# Redesigning a Helical Minibinder Against a BON Domain-Containing Protein

Target, a BON domain-containing protein from Gammaproteobacteria: NELQVMAPSSLLARNNDAWLTTKVKSQMIADASIPGSRIKVVTENGIVFLLGLVTQDEANRATNLVQGESGVQKIVKLFEYID

Starting minibinder, the first baseline: DPITVDEIIEEFFPNASEEKRERKKKVLEGMPPGLLNNLIENVKELMEENPDYSDKYKERLGEILIDKIKEFQAALAQ

Backbone model:
Amino acid sequence: NELQVMAPSSLLARNNDAWLTTKVKSQMIADASIPGSRIKVVTENGIVFLLGLVTQDEANRATNLVQGESGVQKIVKLFEYID
Amino acid sequence: DPITVDEIIEEFFPNASEEKRERKKKVLEGMPPGLLNNLIENVKELMEENPDYSDKYKERLGEILIDKIKEFQAALAQ
């Protein structure tokens, strides 16, 4: 009951993060409407950071894709809108 | 080699006042170092892969990153 909140991920959390990152990246590569070269994905403890130079529509598409993946606790959007 | 907080400030906020730099530095220092480095490396890759975007986009991405880290740190402080 004295478990401290750990700042970095545990080994199990890191495995889940790597899998989640792979799934999200694969889905983005498969979707031509999402500009994969302008979006980066970073995952930590189920929190997905989306970084990108995108239009608002592209950001919405990428966010919706990530929201559909199991294991996502939270999405942090770090987009710069180019439109 | 991992980027230092001082290097991040110089790279992303070269025109910020000393007071603003110090506040941003404190925000970045509160971040788990591995996560911070991963985020910054991905921003650098993004800019390298998209050279048509100006340096002002880098500074704006830096500001967005600071704001989101503050949100993230508030959630971690539970």
């Amino acid at each position: 009951n004295e478990l401290q909140v750990m700042a970095p991920s545990s080994l199990l959390a890191r495995n889940n993060d790597a899998w989640l990152t792979t799934k999200v990246k694969s889905q983005m590569i498969a979707d031509a409407s999402i500009p994969g070269s302008r979006i980066k994905v970073v995952t930590e403890n189920g929190i997905v950071f989306l970084l990108g130079l995108v239009t608002q529509d592209e950001a919405n598409r990428a966010t919706n894709l990530v929201q559909g993946e199991s294991g996502v606790q939270k999405i942090v959007k770090l987009f710069e809108y180019i439109d | 080699d991992p980027i230092t907080v001082d290097e991040i400030i110089e790279e992303f906020f070269p025109n910020a006042s000393e007071e603003k730099r110090e506040r941003k530095k404190k925000v970045l220092e509160g971040m788990p170092p591995g996560l911070l480095n991963n985020l910054i490396e991905n921003v650098k890759e993004l800019m390298e892969e998209n050279p048509d975007y100006s340096d002002k986009y880098k500074e704006r991405l830096g500001e967005i990153l600071i704001d989101k880290i503050k949100e993230f740190q508030a959630a971690l402080a539970q």

The binder used two helices to cover the target. Helix 3 lay across strand residues Lys40, Val42, Phe49 and Leu51 and the nearby loop at Gly52 and Leu53. Helix 4 ran past Glu80, Leu78 and Val76 towards Ile47 and Phe49. The site was therefore a greasy surface with charged residues at its edges. Leucines on the binder met the greasy part, while Glu45 and Glu49 paired with the target's Lys40 and Arg60 paired with its Glu80.

Nothing here was measured in a laboratory: the structures and the binding effects are all computational predictions. Each design below was compared with the baseline, meaning the best design up to that point.

## 1. N50F + L61V

Asn50, on helix 3 of the binder, hydrogen-bonded through its side chain to the backbone of the target's Ser37 and touched Leu53. Leu61, on helix 4, lay against Glu80. The substitutions put a large aromatic ring at 50 and a shorter greasy side chain at 61.

This design was far less likely to bind, by the model, so the baseline stayed. No reliable placement was predicted, leaving the new contacts unknown. Phenylalanine is much larger than asparagine and nonpolar, which may have suited position 50 poorly.

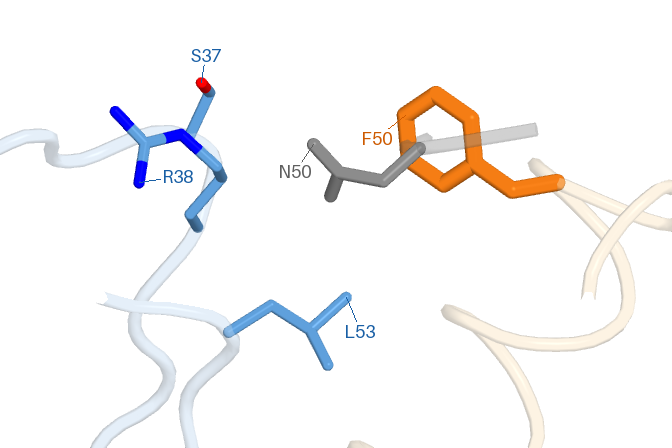
N50F laid onto the earlier design's pose, with target residues Ser37, Arg38 and Leu53. In every panel, a dashed line is a polar contact in that particular model; the description keeps to bonds found in a majority of the models.

## 2. L35Q + L46N + Y57R

Two helix 3 leucines became polar. Leu35 had touched the target's Glu44 and Phe49, and Leu46 had covered Arg38, Lys40, Gly52 and Leu53. On helix 4, Tyr57 had rested on Glu80 and became a positively charged arginine.

Predicted affinity fell sharply, and the baseline was kept. The model could not settle on a binding position. Replacing two greasy side chains with polar ones may have weakened the hold on the target's nonpolar surface.

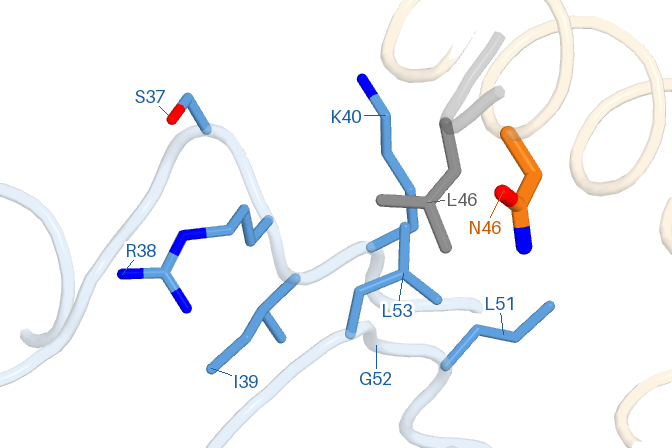
L46N laid onto the earlier design's pose, with target residues including Lys40, Leu51, Gly52 and Leu53.

## 3. L35P + N50F + R60A

Leu35 still touched Glu44 and Phe49 in the baseline, and Asn50 still bonded to the Ser37 backbone and touched Leu53. Arg60, on helix 4, formed a salt bridge with the target's Glu80. The substitutions brought in proline, phenylalanine and a small, uncharged alanine.

The design underperformed badly in silico and was set aside. Its predicted pose was too uncertain to interpret. Proline fits poorly inside a helix, so L35P may have disturbed helix 3, though the three changes cannot be separated.

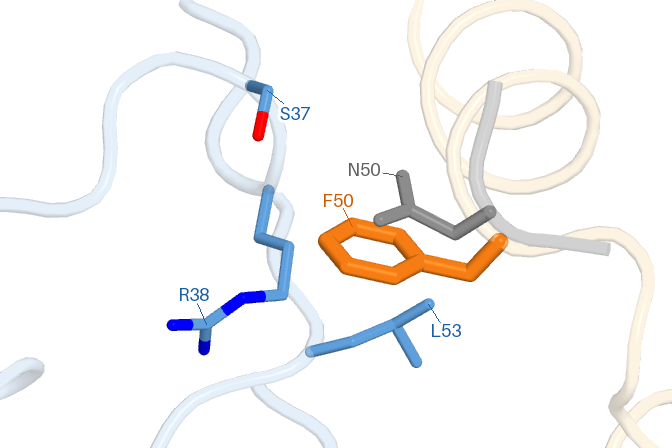
N50F laid onto the earlier design's pose, with target residues Ser37, Arg38 and Leu53.

## 4. F72L + A75E

Both positions lie near the end of helix 4. Phe72 touched the target's Ile47 and Phe49, while Ala75 had no lasting contact. Leucine replaced the aromatic ring, and glutamate gave position 75 a negative charge.

By the model, this design was more likely to bind, and both substitutions were carried into the new baseline. Leu72 now met Leu3, Phe49 and Lys74, and Glu75 formed a salt bridge with Lys74. That pairing of opposite charges may have helped, but this design alone cannot separate the two changes.

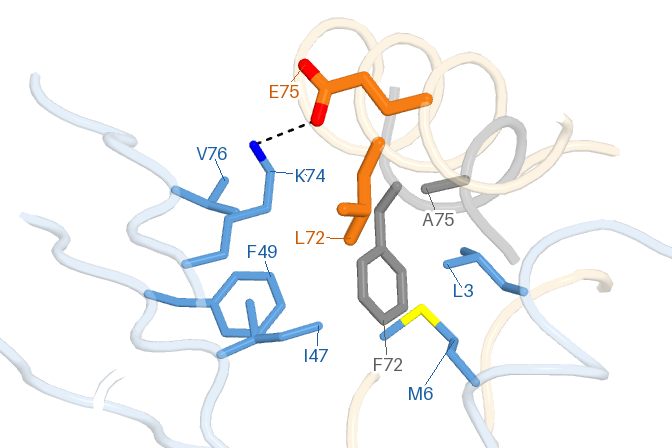
F72L and A75E, with target residues including Leu3, Phe49 and Lys74.

## 5. K24Y + P51G + I66V

None of these binder residues had a steady contact with the target. Lys24 sat on helix 2, Pro51 in the loop after helix 3, and Ile66 on helix 4.

Predicted affinity was far lower, and the baseline did not change. The model gave no trustworthy placement. Contacts do not explain this result, since none of the original residues was holding the target.

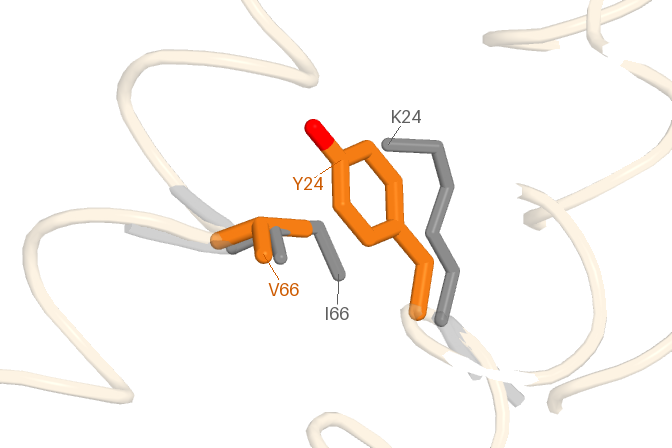
K24Y and I66V, with no target residue close enough to be drawn.

## 6. R60K + L72M + Q73W

All three sites were on helix 4. Arg60 touched and paired with Glu80, Leu72 met Leu3, Phe49 and Lys74, and Gln73 touched Leu3. Lysine kept the positive charge at 60, methionine kept 72 greasy, and tryptophan added bulk at 73.

The design was far inferior by the score, so none of the three was kept. Lys60 preserved both the contact and the salt bridge with Glu80. Met72, however, touched only Phe49, and Trp73 had no lasting contact. The reduced contact at 72 may have contributed.

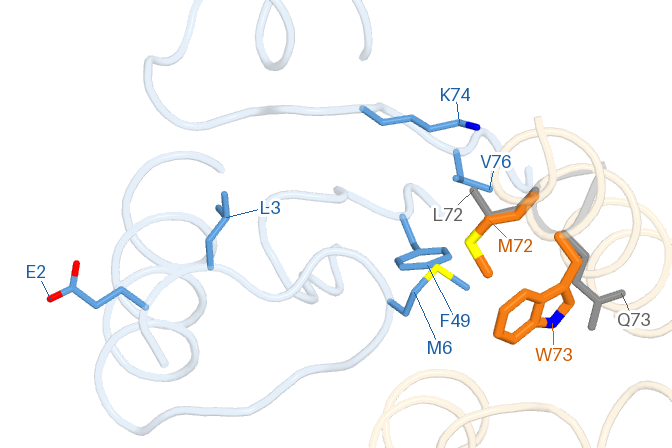
L72M and Q73W, with target residues including Leu3, Phe49 and Lys74.

## 7. E29Y + R60V + E75M

Glu29, on helix 2, only grazed the target's Gln4. Arg60 and Glu75 did more, forming salt bridges with Glu80 and Lys74. All three charged residues became uncharged ones.

In silico, this design fell far short of the baseline, which remained in place. The new pose could not be trusted. Neither valine nor methionine can form a salt bridge, so losing both charge pairs at once may have hurt.

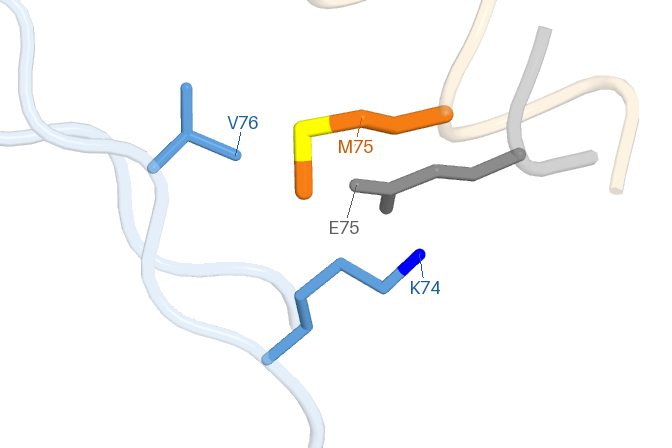
E75M, with target residues Lys74 and Val76.

## 8. M31Q + N50S + R60K

Met31, in the loop before helix 3, made slight contact with Leu3. Asn50 now touched only Leu53, and Arg60 still paired with Glu80. The replacements were a polar glutamine, a smaller serine and a lysine of the same charge.

The model rated binding far less likely, and the baseline held. With no dependable pose, the new contacts are unknown. Lysine is also positively charged, so a lost charge at 60 does not account for the drop, and the cause remains unclear.

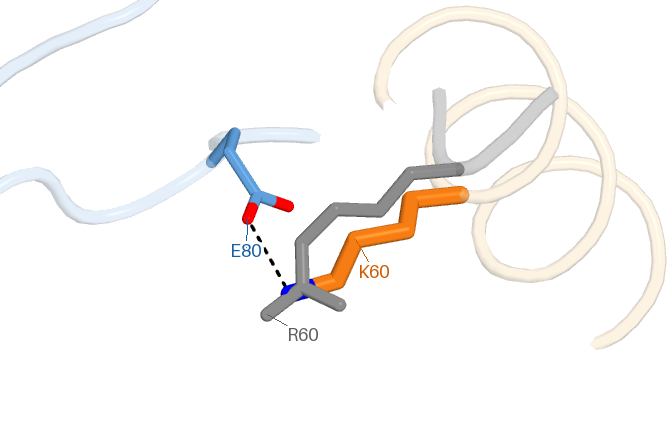
R60K, with target residue Glu80.

## 9. L35M + E75F

Leu35 touched Glu44 and Phe49 on the target, and Glu75 paired with Lys74. Methionine kept position 35 greasy, while phenylalanine removed the charge at 75.

Predicted affinity dropped by a wide margin, and neither substitution was retained. Met35 kept both of its predecessor's contacts. Phe75 still touched Lys74 but without a salt bridge, and Leu72 exchanged Lys74 for Ile47. A bulky, uncharged ring may suit this lysine less well than glutamate.

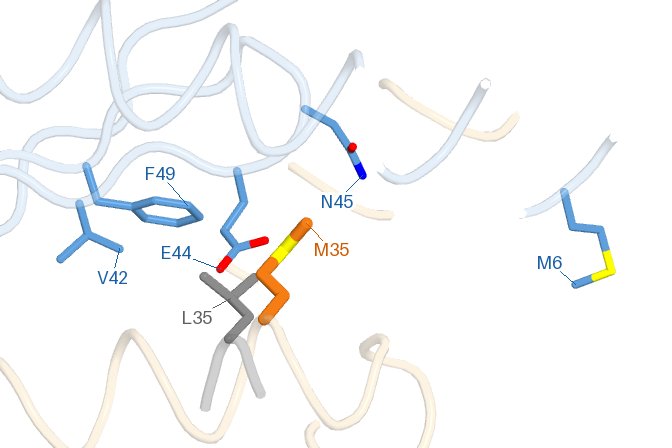
L35M, with target residues including Val42, Glu44 and Phe49.

## 10. E29Q + L46A + N50L

Glu29 barely reached Gln4. Leu46 covered Arg38, Leu51, Gly52 and Leu53, and Asn50 touched Leu53. The design shortened the side chain at 46 and made position 50 greasy.

It proved much weaker by the model's estimate, leaving the baseline as it was. The prediction offered no firm pose. Alanine has less nonpolar surface than leucine, so L46A may have weakened the middle of the interface.

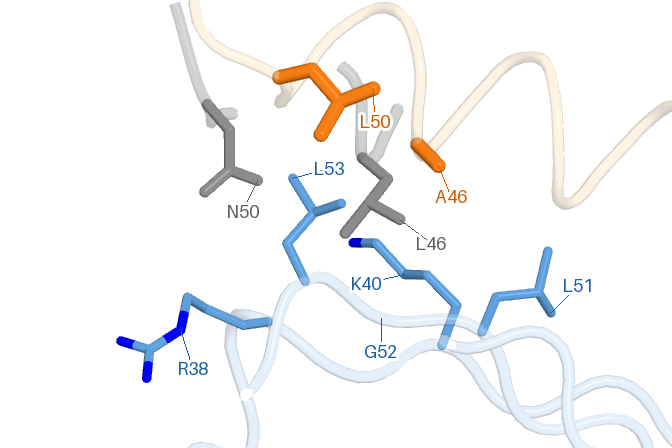
L46A and N50L laid onto the earlier design's pose, with target residues including Lys40, Leu51, Gly52 and Leu53.

## 11. N42A + Y57R + Q73L

Asn42, on helix 3, touched Lys40 and Val42. On helix 4, Tyr57 no longer had a steady contact, and Gln73 touched Leu3. The substitutions placed a small alanine, a charged arginine and a greasy leucine.

This design outperformed the baseline in silico, and all three changes were carried forward. Ala42 kept only Lys40, Arg57 touched Leu53, and Leu73 had no lasting contact. Tyr53 gained a hydrogen bond to Glu80, although contacts from Asn38, Leu46 and Ile64 were lost. A positive charge near acidic Glu80 may have helped, but the contacts do not settle it.

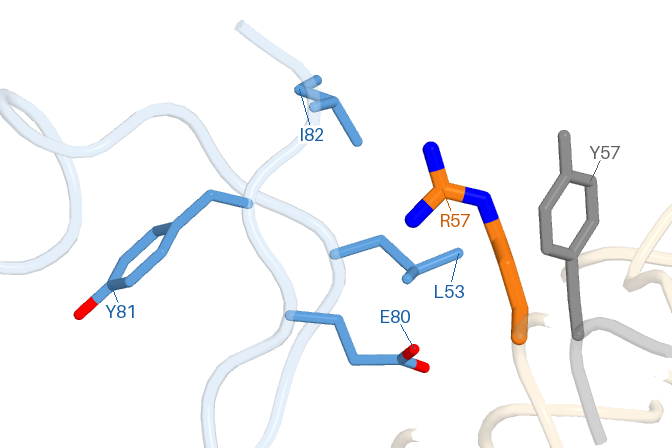
Y57R, with target residues Leu53, Glu80, Tyr81 and Ile82.

## 12. L39M + L46M

Both leucines were on helix 3. Leu39 touched Val42 and Phe49, while Leu46 now touched only Gly52. Each became methionine, which is also greasy but more flexible.

The design was far less likely to bind, by the model, and the baseline was unchanged. No stable placement emerged. Polarity is an unlikely cause, because methionine is nonpolar too; the difference in side-chain shape may have mattered.

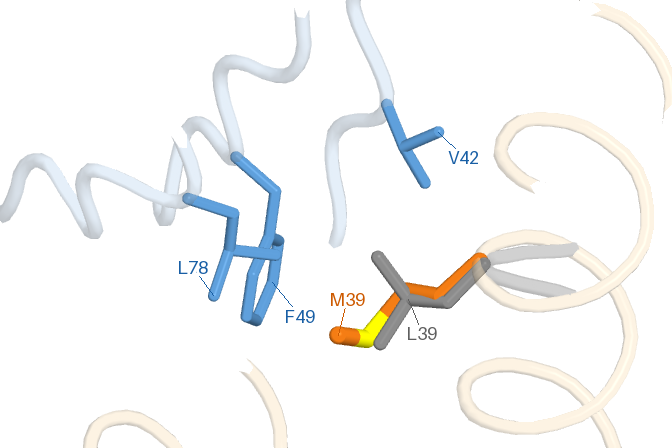
L39M, with target residues Val42, Phe49 and Leu78.

## 13. E45V + N50G

Glu45, on helix 3, formed a salt bridge with Lys40, and Asn50 touched Leu53. Valine removed the charge, and glycine removed the side chain altogether.

Predicted affinity was about level with the baseline, which was kept. Val45 still touched Lys40, but Gly50 touched nothing. Ala42 and Leu46 gained contact with Leu51, while Tyr53 lost Leu53 and Glu80. The added greasy contacts may have offset the missing charge pair.

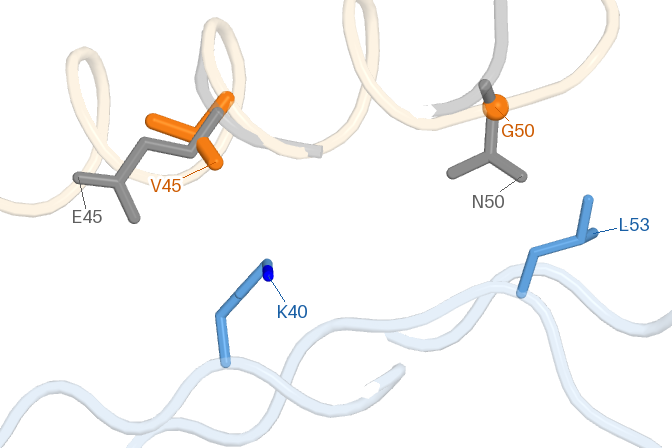
E45V and N50G, with target residues Lys40 and Leu53.

## 14. L46V + L61T

Leu46 touched Gly52, and Leu61, on helix 4, lay against Glu80. Valine is smaller than leucine; threonine is smaller and also polar.

The score placed this design far below the baseline, so neither change was adopted. Val46 touched Gly52 and Leu53, and Thr61 hydrogen-bonded to Glu80. Even so, the salt bridge between Glu45 and Lys40 disappeared. Less nonpolar surface at both sites may have cost more than the new bond returned.

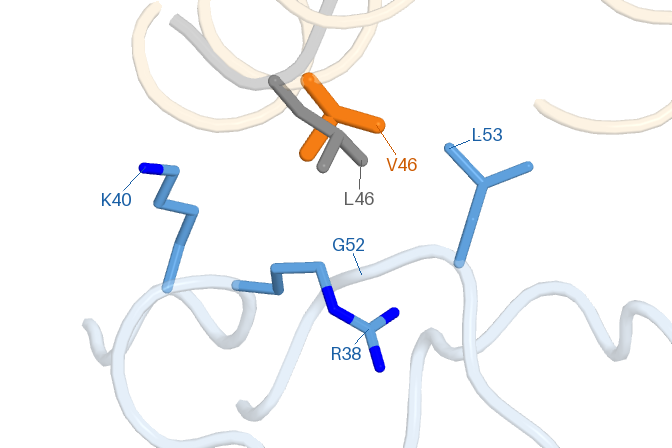
L46V, with target residues Arg38, Lys40, Gly52 and Leu53.

## 15. P14K + N50S + P51G

Pro14 and Pro51 were loop residues without steady contacts, and Asn50 touched Leu53. The design introduced a lysine, a small serine and a glycine.

Its predicted affinity rose, and all three substitutions entered the baseline. None of the new residues had a lasting contact. Leu46 gained Lys40 and Leu51, Ala42 gained Leu51, and Tyr53 lost Leu53 and Glu80. The better-covered strands may explain the gain, but which substitution produced it is unknown.

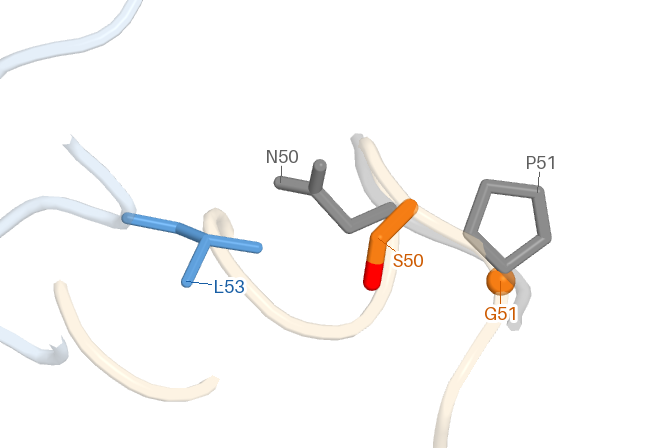
N50S and P51G, with target residue Leu53.

## 16. E45L + L46Y + E75W

Glu45 and Glu75 paired with Lys40 and Lys74, and Leu46 touched Lys40, Leu51 and Gly52. Both acids became greasy, and position 46 received a larger, aromatic side chain.

In silico, the design was greatly inferior, and the baseline stood. Tyr46 formed hydrogen bonds to Glu80 and to the backbone of Gly52 and Leu53, but the binder shifted. Leu39 lost Val42, and Ala42 lost Lys40 and Leu51. Tyrosine's bulk may have forced that movement.

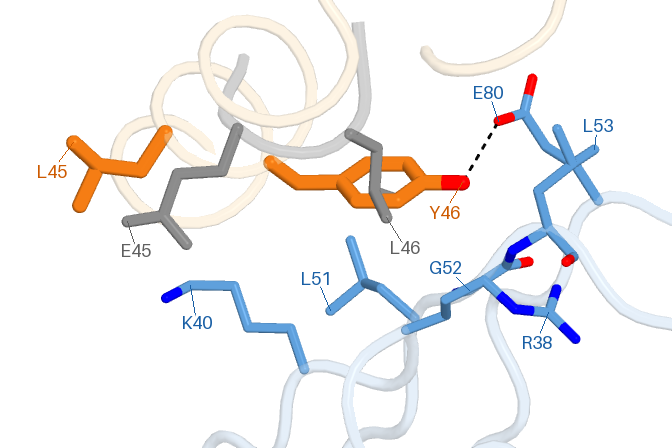
L46Y and E45L, with target residues including Lys40, Gly52, Leu53 and Glu80.

## 17. N38W + L39M + E75D

Asn38, on helix 3, only brushed Val42. Leu39 touched Val42 and Phe49, and Glu75 paired with Lys74. Aspartate kept the negative charge at 75 on a shorter side chain.

Predicted affinity was far lower, and no substitution was kept. The binder's placement was unclear. Tryptophan is much larger than asparagine and may have crowded the strands, though L39M and E75D could also have contributed.

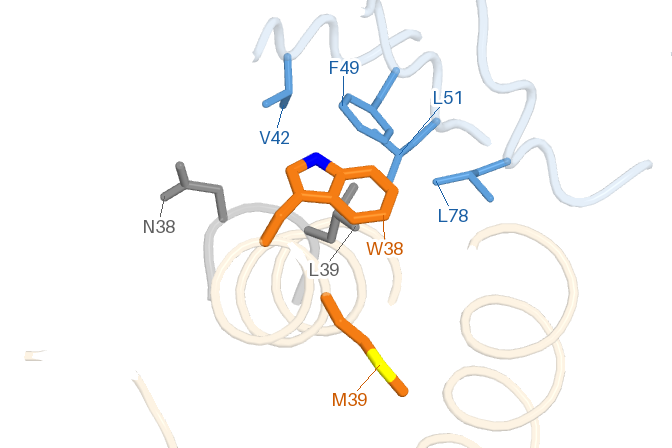
N38W and L39M, with target residues Val42, Phe49, Leu51 and Leu78.

## 18. A42N + E75A

Ala42 touched Lys40 and Leu51, and Glu75 paired with Lys74. The first substitution restored the starting asparagine; the second removed a charge.

The model saw almost no difference, and the baseline was retained. Asn42 kept both contacts, while Ala75 scarcely reached Lys74. Met31 gained Phe49, and Leu72 and Leu76 gained Ile47. Those greasy contacts may have made up for the lost salt bridge.

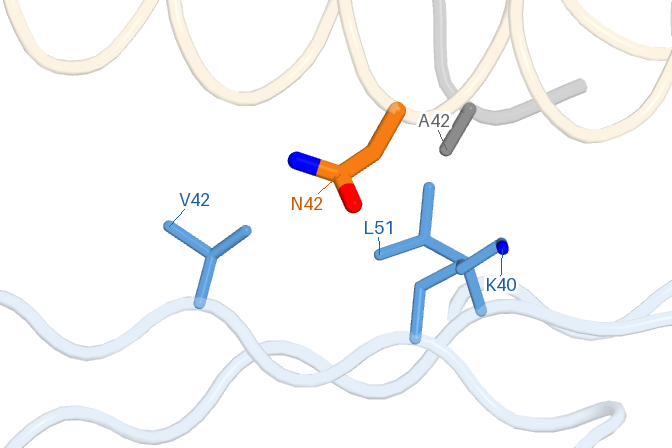
A42N, with target residues Lys40, Val42 and Leu51.

## The resulting design

The overall best was design 15, which was far more likely to bind than the starting design, by the model. It combined P14K, N42A, N50S, P51G, Y57R, F72L, Q73L and A75E.

Final sequence: DPITVDEIIEEFFKNASEEKRERKKKVLEGMPPGLLNNLIEAVKELMEESGDYSDKRKERLGEILIDKIKELLAELAQ

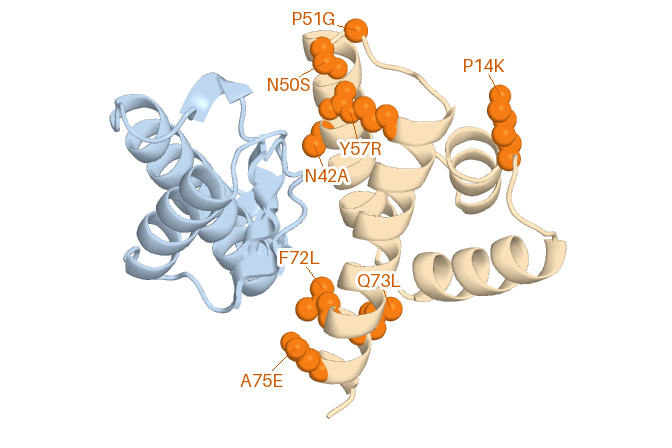
The whole final complex, with the target pale blue, the binder pale orange and the side chains that differ from the start shown as orange spheres.

## What this target wants from a binder

The predictions favor leucines at the greasy center. Leu35 and Leu39 covered Phe49, Leu39 also met Val42, Leu46 covered Leu51 and Gly52, and Leu61 lay against Glu80. Every design that replaced one of them scored far worse, even with methionine or valine, but always alongside other changes. On helix 4, Ile64 and Leu65 met the target's Leu78, though neither was varied.

Charge suits the edges. Acids at 45 and 49 faced Lys40, and Glu75 faced Lys74. These pairs looked helpful but not indispensable, since E45V and E75A each appeared in a design that matched the baseline. Near Glu80, the predictions favor basic residues: Arg57 and Arg60 both paired with it in the final design. Lysine at 60 was never tested alone.

Position 42 accepted alanine or asparagine. At 50, small residues appeared in designs that held level or improved, though serine also appeared in a poor one, whereas phenylalanine and leucine appeared only in poor ones. The predictions advise against polar or undersized replacements for the central leucines, proline within helix 3, and extra bulk at 46 or 50.